User: The target is a Knr4/Smi1-like domain-containing protein from Luteolibacter pohnpeiensis.

Target sequence: MEPFGVYFRFDDRERFLAARRAFERIKTCKESGDWPDDDGGWREFFDQQALDHFWWPTSSELEDFKKLYFTIPVDERHKDPRLQHPWDFMSMFEAFKDGDYGLEDFDEDGEGTGCLIFDPHGHPYGGTGCMRAFIEAFDMEITGVND

Starting binder: MTVLELIKKNRINKDTTVEVDDKEYTPEQAVMEGFGFEDNPPKKLSKDEGAEILKKLLINQGFERIFIDLIVEDFINLAREKGYIDD

Co-folded model of the target and the binder:
Amino acid sequence: MEPFGVYFRFDDRERFLAARRAFERIKTCKESGDWPDDDGGWREFFDQQALDHFWWPTSSELEDFKKLYFTIPVDERHKDPRLQHPWDFMSMFEAFKDGDYGLEDFDEDGEGTGCLIFDPHGHPYGGTGCMRAFIEAFDMEITGVND
Amino acid sequence: MTVLELIKKNRINKDTTVEVDDKEYTPEQAVMEGFGFEDNPPKKLSKDEGAEILKKLLINQGFERIFIDLIVEDFINLAREKGYIDD
Repeated sequence: MEPFGVYFRFDDRERFLAARRAFERIKTCKESGDWPDDDGGWREFFDQQALDHFWWPTSSELEDFKKLYFTIPVDERHKDPRLQHPWDFMSMFEAFKDGDYGLEDFDEDGEGTGCLIFDPHGHPYGGTGCMRAFIEAFDMEITGVND
Repeated sequence: MTVLELIKKNRINKDTTVEVDDKEYTPEQAVMEGFGFEDNPPKKLSKDEGAEILKKLLINQGFERIFIDLIVEDFINLAREKGYIDD
């Protein structure tokens, strides 16, 4: 049985190494329980190319999004493209913080392939959404999830 | 079974569906349909208690924060209508 993990591929090893450095910081924060309060503590780990993958709404944009959300019938919200957006940057760290799992490793296992390995403590554990958003921010492509 | 118990038992998140009576529902749809509400709710909750319980369950299902806030708002309104929430 394969370990619980999110599998990905990359064509630029420098992006993989940058992601691994950021992962080690996230893992350290999760193990210690000591998390930065804002995005300032993360900017040395996420270059602008990575930050551009995330949604950075203003307060006005958030209010407009909320109004739009409630005008769309519930059974149509999941497929309305106007509700599709990248993860909010800080929400990703909240999901890592709150997930009921240990972060184990961020490894490459072949030419241009790798895995984020985690150990769920129970079910539900918080899903892999934040892990996938994290990996994609470093321009790497998700190839599979074993959870 | 309450909606909260349904969410917890079925590991619902924004990327999965749940099947009820041969229909598939997203987590938001399941909450809005009120699956699991009873005619006589087992316990009345304050608005803040209900919101916090649902928020924790949605976090455990992997929902992003903005969707958690929106789903909680819809659920509180439905739960109040069904008599599960005082105030």

Reply: All structures and outcomes here come from computational prediction, and none has been tested experimentally.

User: Do E73L and D74S, in the binder's helix 4, weaken or strengthen its predicted association with the target?

Reply: Neither. Two acids give way to uncharged side chains, but the binder has no reliable placement before or after, so there are no contacts to compare. The starting design remains the parent.

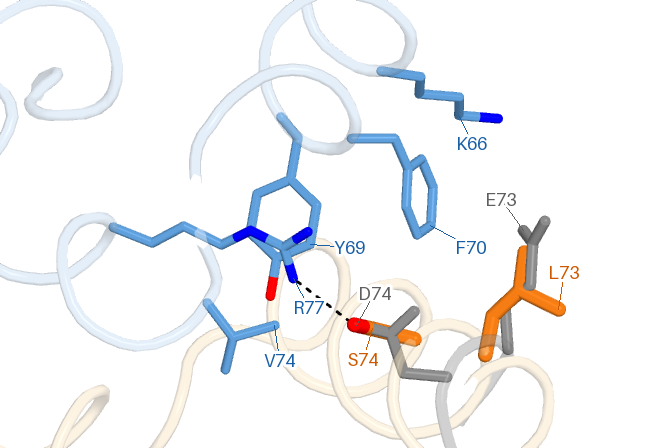
Binder substitutions E73L and D74S with target Y69, F70, V74 and R77; old side chains are gray, new ones orange and target residues blue. These views use one predicted model apiece and draw its polar contacts as dashes; the discussion ignores those that don't recur across predictions.

User: How is the computed favourability of binding affected by E64D in a loop and I71P in helix 4?

Reply: It goes down. Proline may disrupt the helix, though with both placements uncertain, no contact explains the decline.

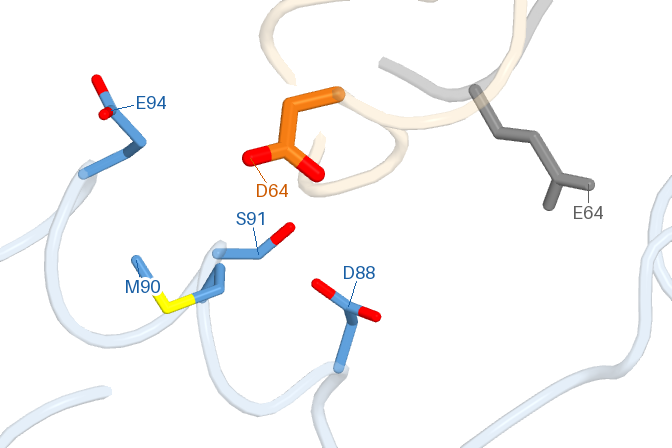
E64D with target D88, S91 and E94, the old binder overlaid on the new pose.

User: Characterise the predicted outcome of E28Y in helix 2 with F67Y in helix 4.

Reply: Essentially unchanged binding. Even with the new tyrosines, the binder finds no convincing position on the target.

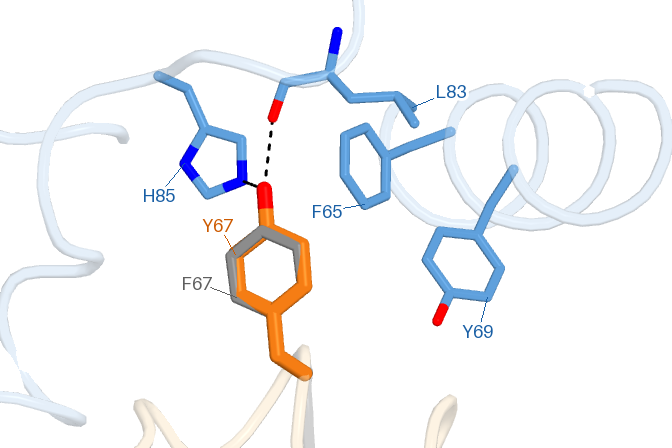
F67Y with target F65, Y69, L83 and H85.

User: Do G62P in a loop and F67L improve complementarity in the model?

Reply: No, predicted binding is about the same. Stiffening the loop and replacing the ring with leucine leave the placement unresolved.

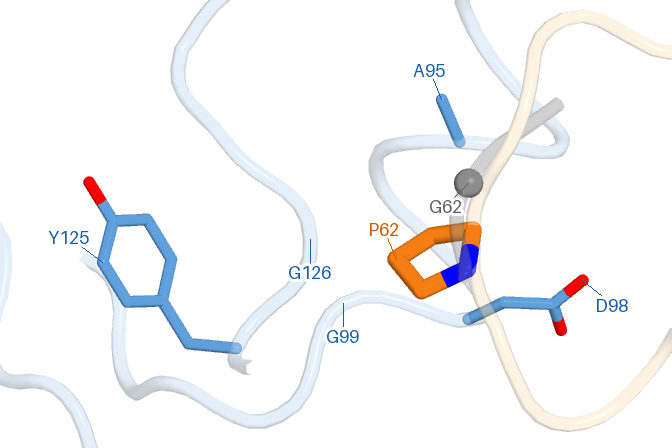
G62P with target A95, D98, G99 and Y125, the old binder overlaid on the new pose.

User: Do R11L in a loop, M32F in helix 2 and F67I weaken or strengthen the predicted association?

Reply: Neither. All three new side chains are hydrophobic, yet no dependable interface emerges.

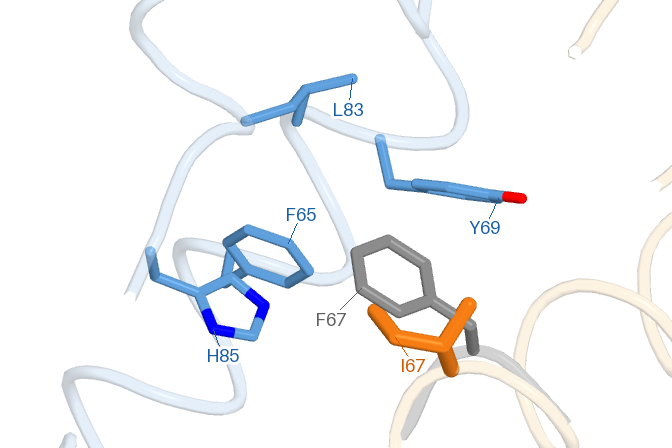
F67I with target F65, Y69, L83 and H85.

User: What happens to the computed favourability with L70M, I71A and E73A, all in helix 4?

Reply: It goes down. The alanines remove bulk that might support the helix's packing, but there are no trustworthy contacts to confirm that. The starting design is still the parent.

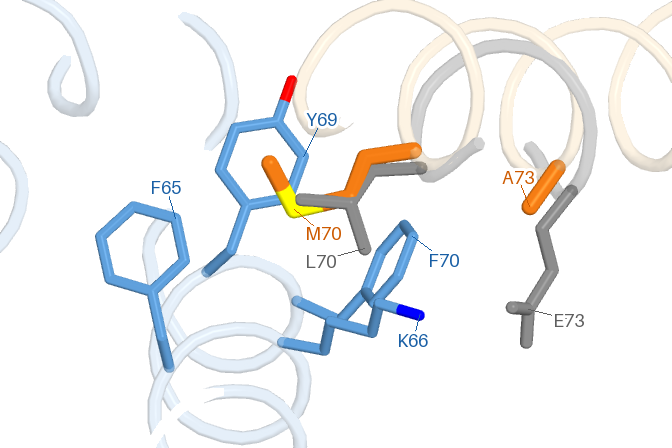
L70M and E73A with target F65, K66, Y69 and F70.

User: Characterise the predicted outcome of K9I in helix 1 with F67Y.

Reply: Greatly improved binding, with a well-defined pose where there was none. Binder I9 rests against target V74 and D75, and its backbone hydrogen-bonds to H78. Binder Y67 lies against target F65, Y69 and H85, hydrogen-bonding to H85 and the backbone of L83.

Isoleucine plausibly suits the nonpolar V74 better than a charged lysine does. F67Y brought no gain alongside E28Y, which points to K9I or the combination. This design becomes the parent.

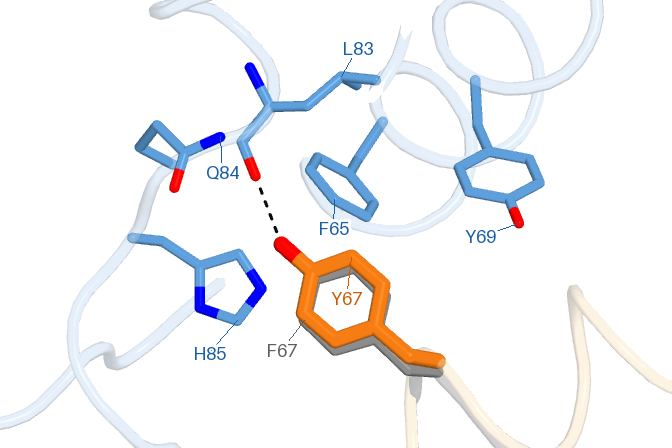
F67Y with target F65, Y69, L83 and H85.

User: Do the loop substitutions R11T and E64L, with R65H in helix 4, improve modelled complementarity?

Reply: No, predicted binding is much worse, and the pose becomes uncertain. In the parent, binder R11 only grazes target H78, but E64 touches W87 and hydrogen-bonds to the backbone of D88, while R65 forms salt bridges with E94 and D98. Leucine cannot make that hydrogen bond, and histidine is shorter than arginine and mostly neutral. Either change could be responsible.

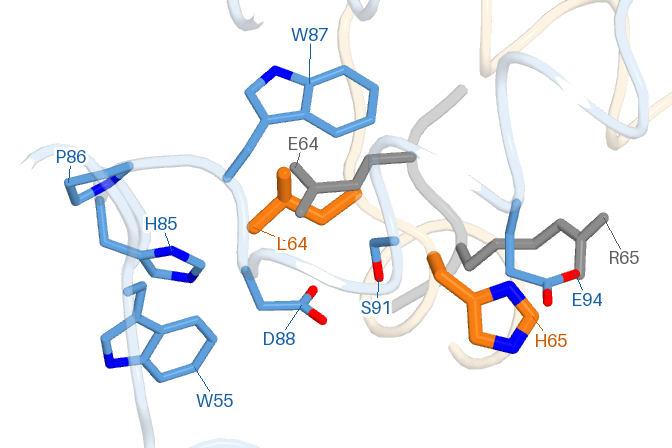
E64L and R65H with target W87, D88, S91 and E94.

User: Do I66L and Y67F, both in helix 4, weaken or strengthen the predicted association?

Reply: Neither, so the parent stays. Binder L66 keeps the isoleucine's contacts with target W55, L62 and F65, and adds K66. Binder F67 loses the tyrosine's hydrogen bonds but still lies against target F65, Y69 and H85. The ring seems to matter more than its hydroxyl, unless L66 is compensating.

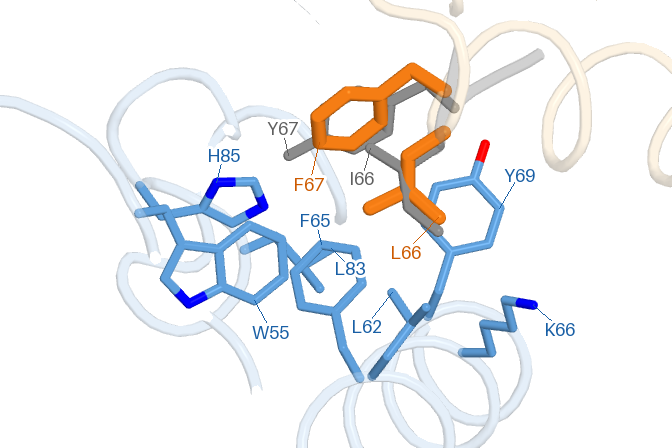
I66L and Y67F with target W55, L62, F65, Y69 and H85.

User: How is the computed favourability affected by L6W in helix 1, G62Q and Y67T?

Reply: It falls sharply. Binder G62 only skimmed target G126 and G127, whereas Q62 contacts A95, Y101 and G127, hydrogen-bonding to Y101 and the backbone of A95. However, binder W6 hardly reaches target V74, which leucine sat against, and T67 makes no lasting contact. Binder D74 also loses its hydrogen bond to target Y69. The lost packing probably outweighs the glutamine's gains.

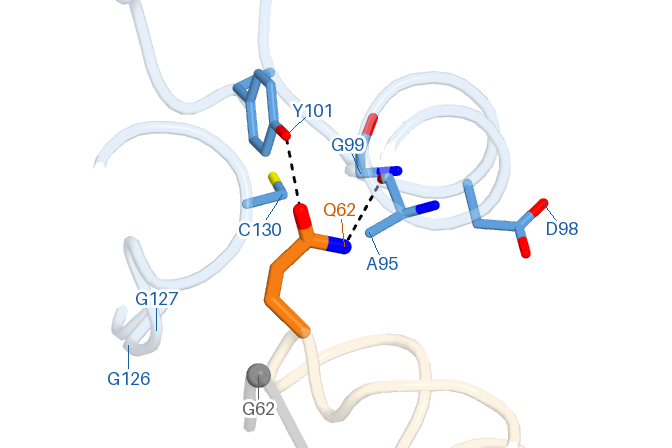
G62Q with target A95, Y101, G126 and G127.

User: Characterise the predicted outcome of I9T, E64W and D74L.

Reply: Severely impaired binding, with no reliable pose left. Threonine offers target V74 less nonpolar surface than binder I9 did. Tryptophan cannot accept the hydrogen bond that binder E64 took from the target's D88 backbone. Leucine gives up binder D74's hydrogen bond to target Y69 and salt bridge with R77. The three effects cannot be separated.

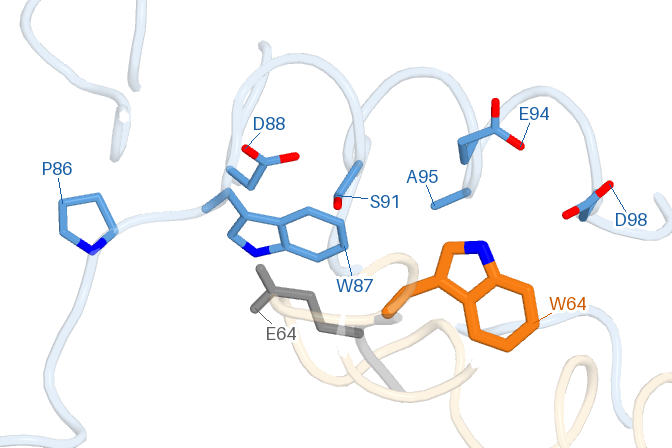
E64W with target P86, W87, D88 and S91.

User: Do R11G, I59L in helix 3 and R65K improve modelled complementarity?

Reply: No, predicted binding is about the same, and the parent stays. Binder G11 gives up a marginal contact with target H78, and L59 touches D98 as isoleucine did. Binder K65 loses the arginine's salt bridges and only brushes target S91 and E94. Those bridges therefore look dispensable here, perhaps because a positive charge remains near the acids.

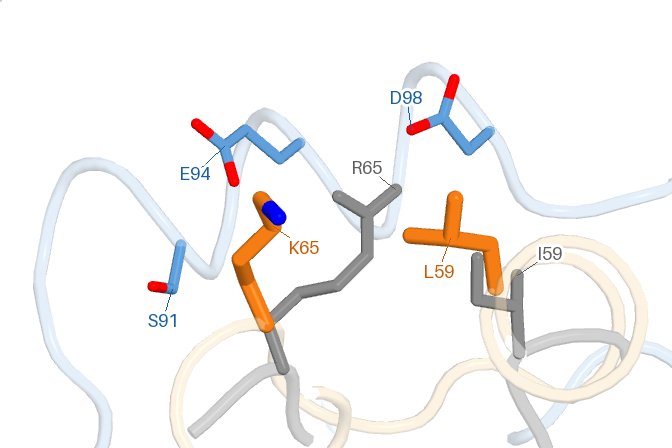
I59L and R65K with target S91, E94 and D98.

User: Do N10H in helix 1, I59L and the loop substitution F63K weaken or strengthen the predicted association?

Reply: They strengthen it, and this design becomes the parent. Binder L59 now touches target E94 as well as D98. Binder R65 settles against target E94 and loses its salt bridge to D98. Binder H10, like the asparagine, is peripheral to target Y69 and V74, while K63 grazes W87 and A95, where phenylalanine had no stable contact.

Lysine may suit this acidic neighbourhood, but these small shifts do not clearly explain the gain, and I59L was already part of a design that brought none.

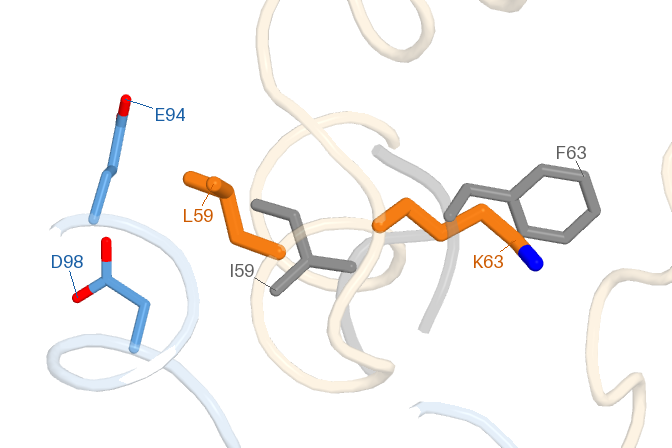
I59L and F63K with target E94 and D98.

User: What happens to the computed favourability with I9M, E64D and Y67R?

Reply: It goes down. Binder M9 preserves the contacts with target V74 and D75. Binder D64 still touches target W87, but loses S91 and the backbone hydrogen bond, and puts its negative charge near D88. Binder R67 keeps the hydrogen bond to target L83's backbone but loses contact with F65 and Y69, and binder D74's bond to Y69 also goes.

Binder H10, R11 and L59 gain some packing, but charge repulsion and the missing ring probably cost more.

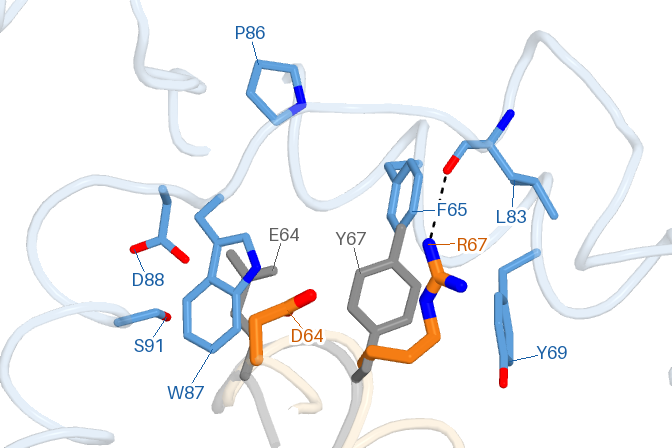
Y67R and E64D with target F65, Y69, L83, W87 and D88.

User: Characterise the predicted outcome of Q61M in helix 3, R65N and D74A.

Reply: Severely impaired binding, and the placement is no longer dependable. Binder Q61 had only a faint contact with target Y125 and G127. The likelier causes are R65N and D74A, which remove the charges paired with target E94 and R77. Alanine also cannot hydrogen-bond to target Y69.

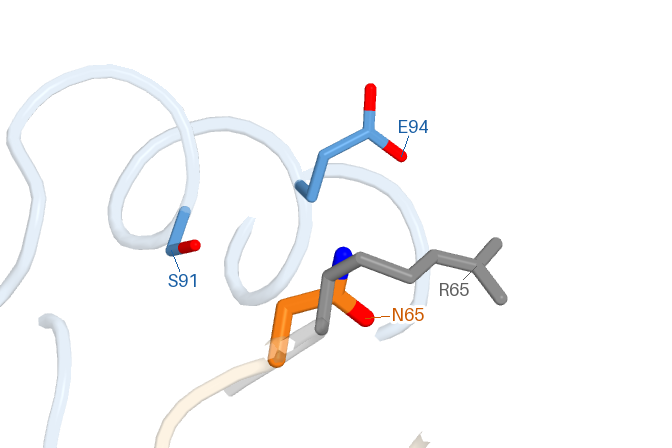
R65N with target S91 and E94.

User: Do H10E, N60H in helix 3 and I66M improve modelled complementarity?

Reply: No, predicted binding is much worse. Binder H60 still touches target D100, but its backbone hydrogen-bonds to G126, whereas the asparagine's bonded to D100. Binder M66 keeps target W55, L62 and F65 but loses D88. Binder E10 and R11 gain packing against target V74 and H78, respectively. The altered backbone pairing or the extra negative charge near an acidic target may hurt, though the contacts do not fully explain so large a drop.

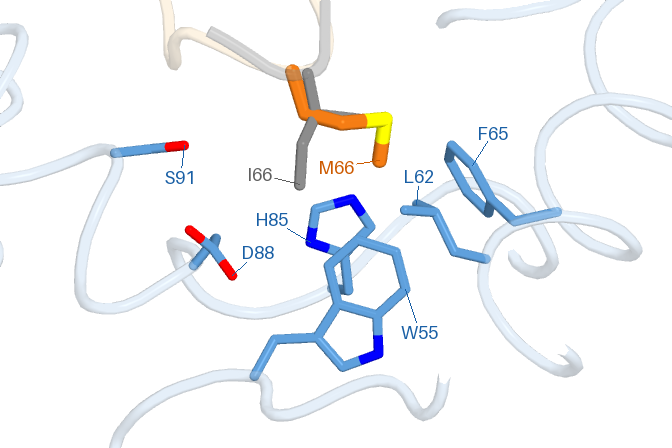
I66M with target W55, L62, F65 and D88.

User: Do L6M, N60G and L70I weaken or strengthen the predicted association?

Reply: They weaken it greatly. Binder M6 still touches target V74. Binder G60 loses target D100, and the backbones of binder G60 and G62 bond to G126 instead. Binder I70 keeps target F65, Y69 and F70 but loses K66, and binder D74's hydrogen bond to Y69 disappears. Both replacements of N60 accompany a switch to G126 and a large decline, suggesting that the D100 pairing matters, although neither is tested alone.

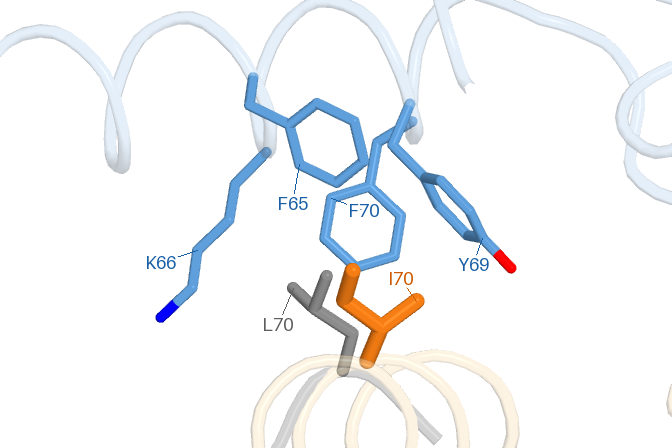
L70I with target F65, K66, Y69 and F70.

User: Which design is best overall?

Reply: The one carrying K9I, N10H, I59L, F63K and F67Y, which is predicted to bind far better than the start.

Final binder: MTVLELIKIHRINKDTTVEVDDKEYTPEQAVMEGFGFEDNPPKKLSKDEGAEILKKLLLNQGKERIYIDLIVEDFINLAREKGYIDD

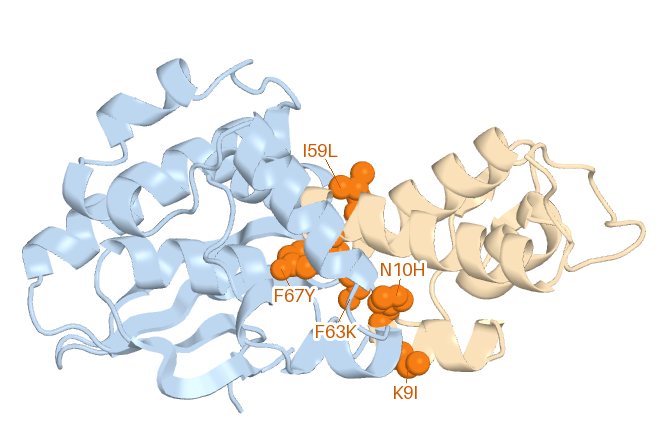
The final complex, with the target pale blue, the binder pale orange and side chains that differ from the start as orange spheres.

User: What does this target want from a binder?

Reply: The predictions favour a hydrophobic face on binder helix 4: isoleucine or leucine at 66 against target W55, L62 and F65, an aromatic ring at 67 against F65 and Y69, and leucine at 70 against F65, K66, Y69 and F70. In helix 1, they favour aliphatic side chains such as L6 and I9 against target V74.

Around that core, they favour binder N60 for backbone pairing with target D100, E64 for reaching the D88 backbone, a positive residue at 65 near E94, and D74 for Y69 and R77. The best design also places binder L59 against target E94 and D98.

Designs fare worse in the predictions when they lose the ring at 67, shorten E64, replace N60, put proline at 71, or remove the charge at 64, 65 or 74 from an established interface. Since every substitution comes with others, these preferences remain inferences.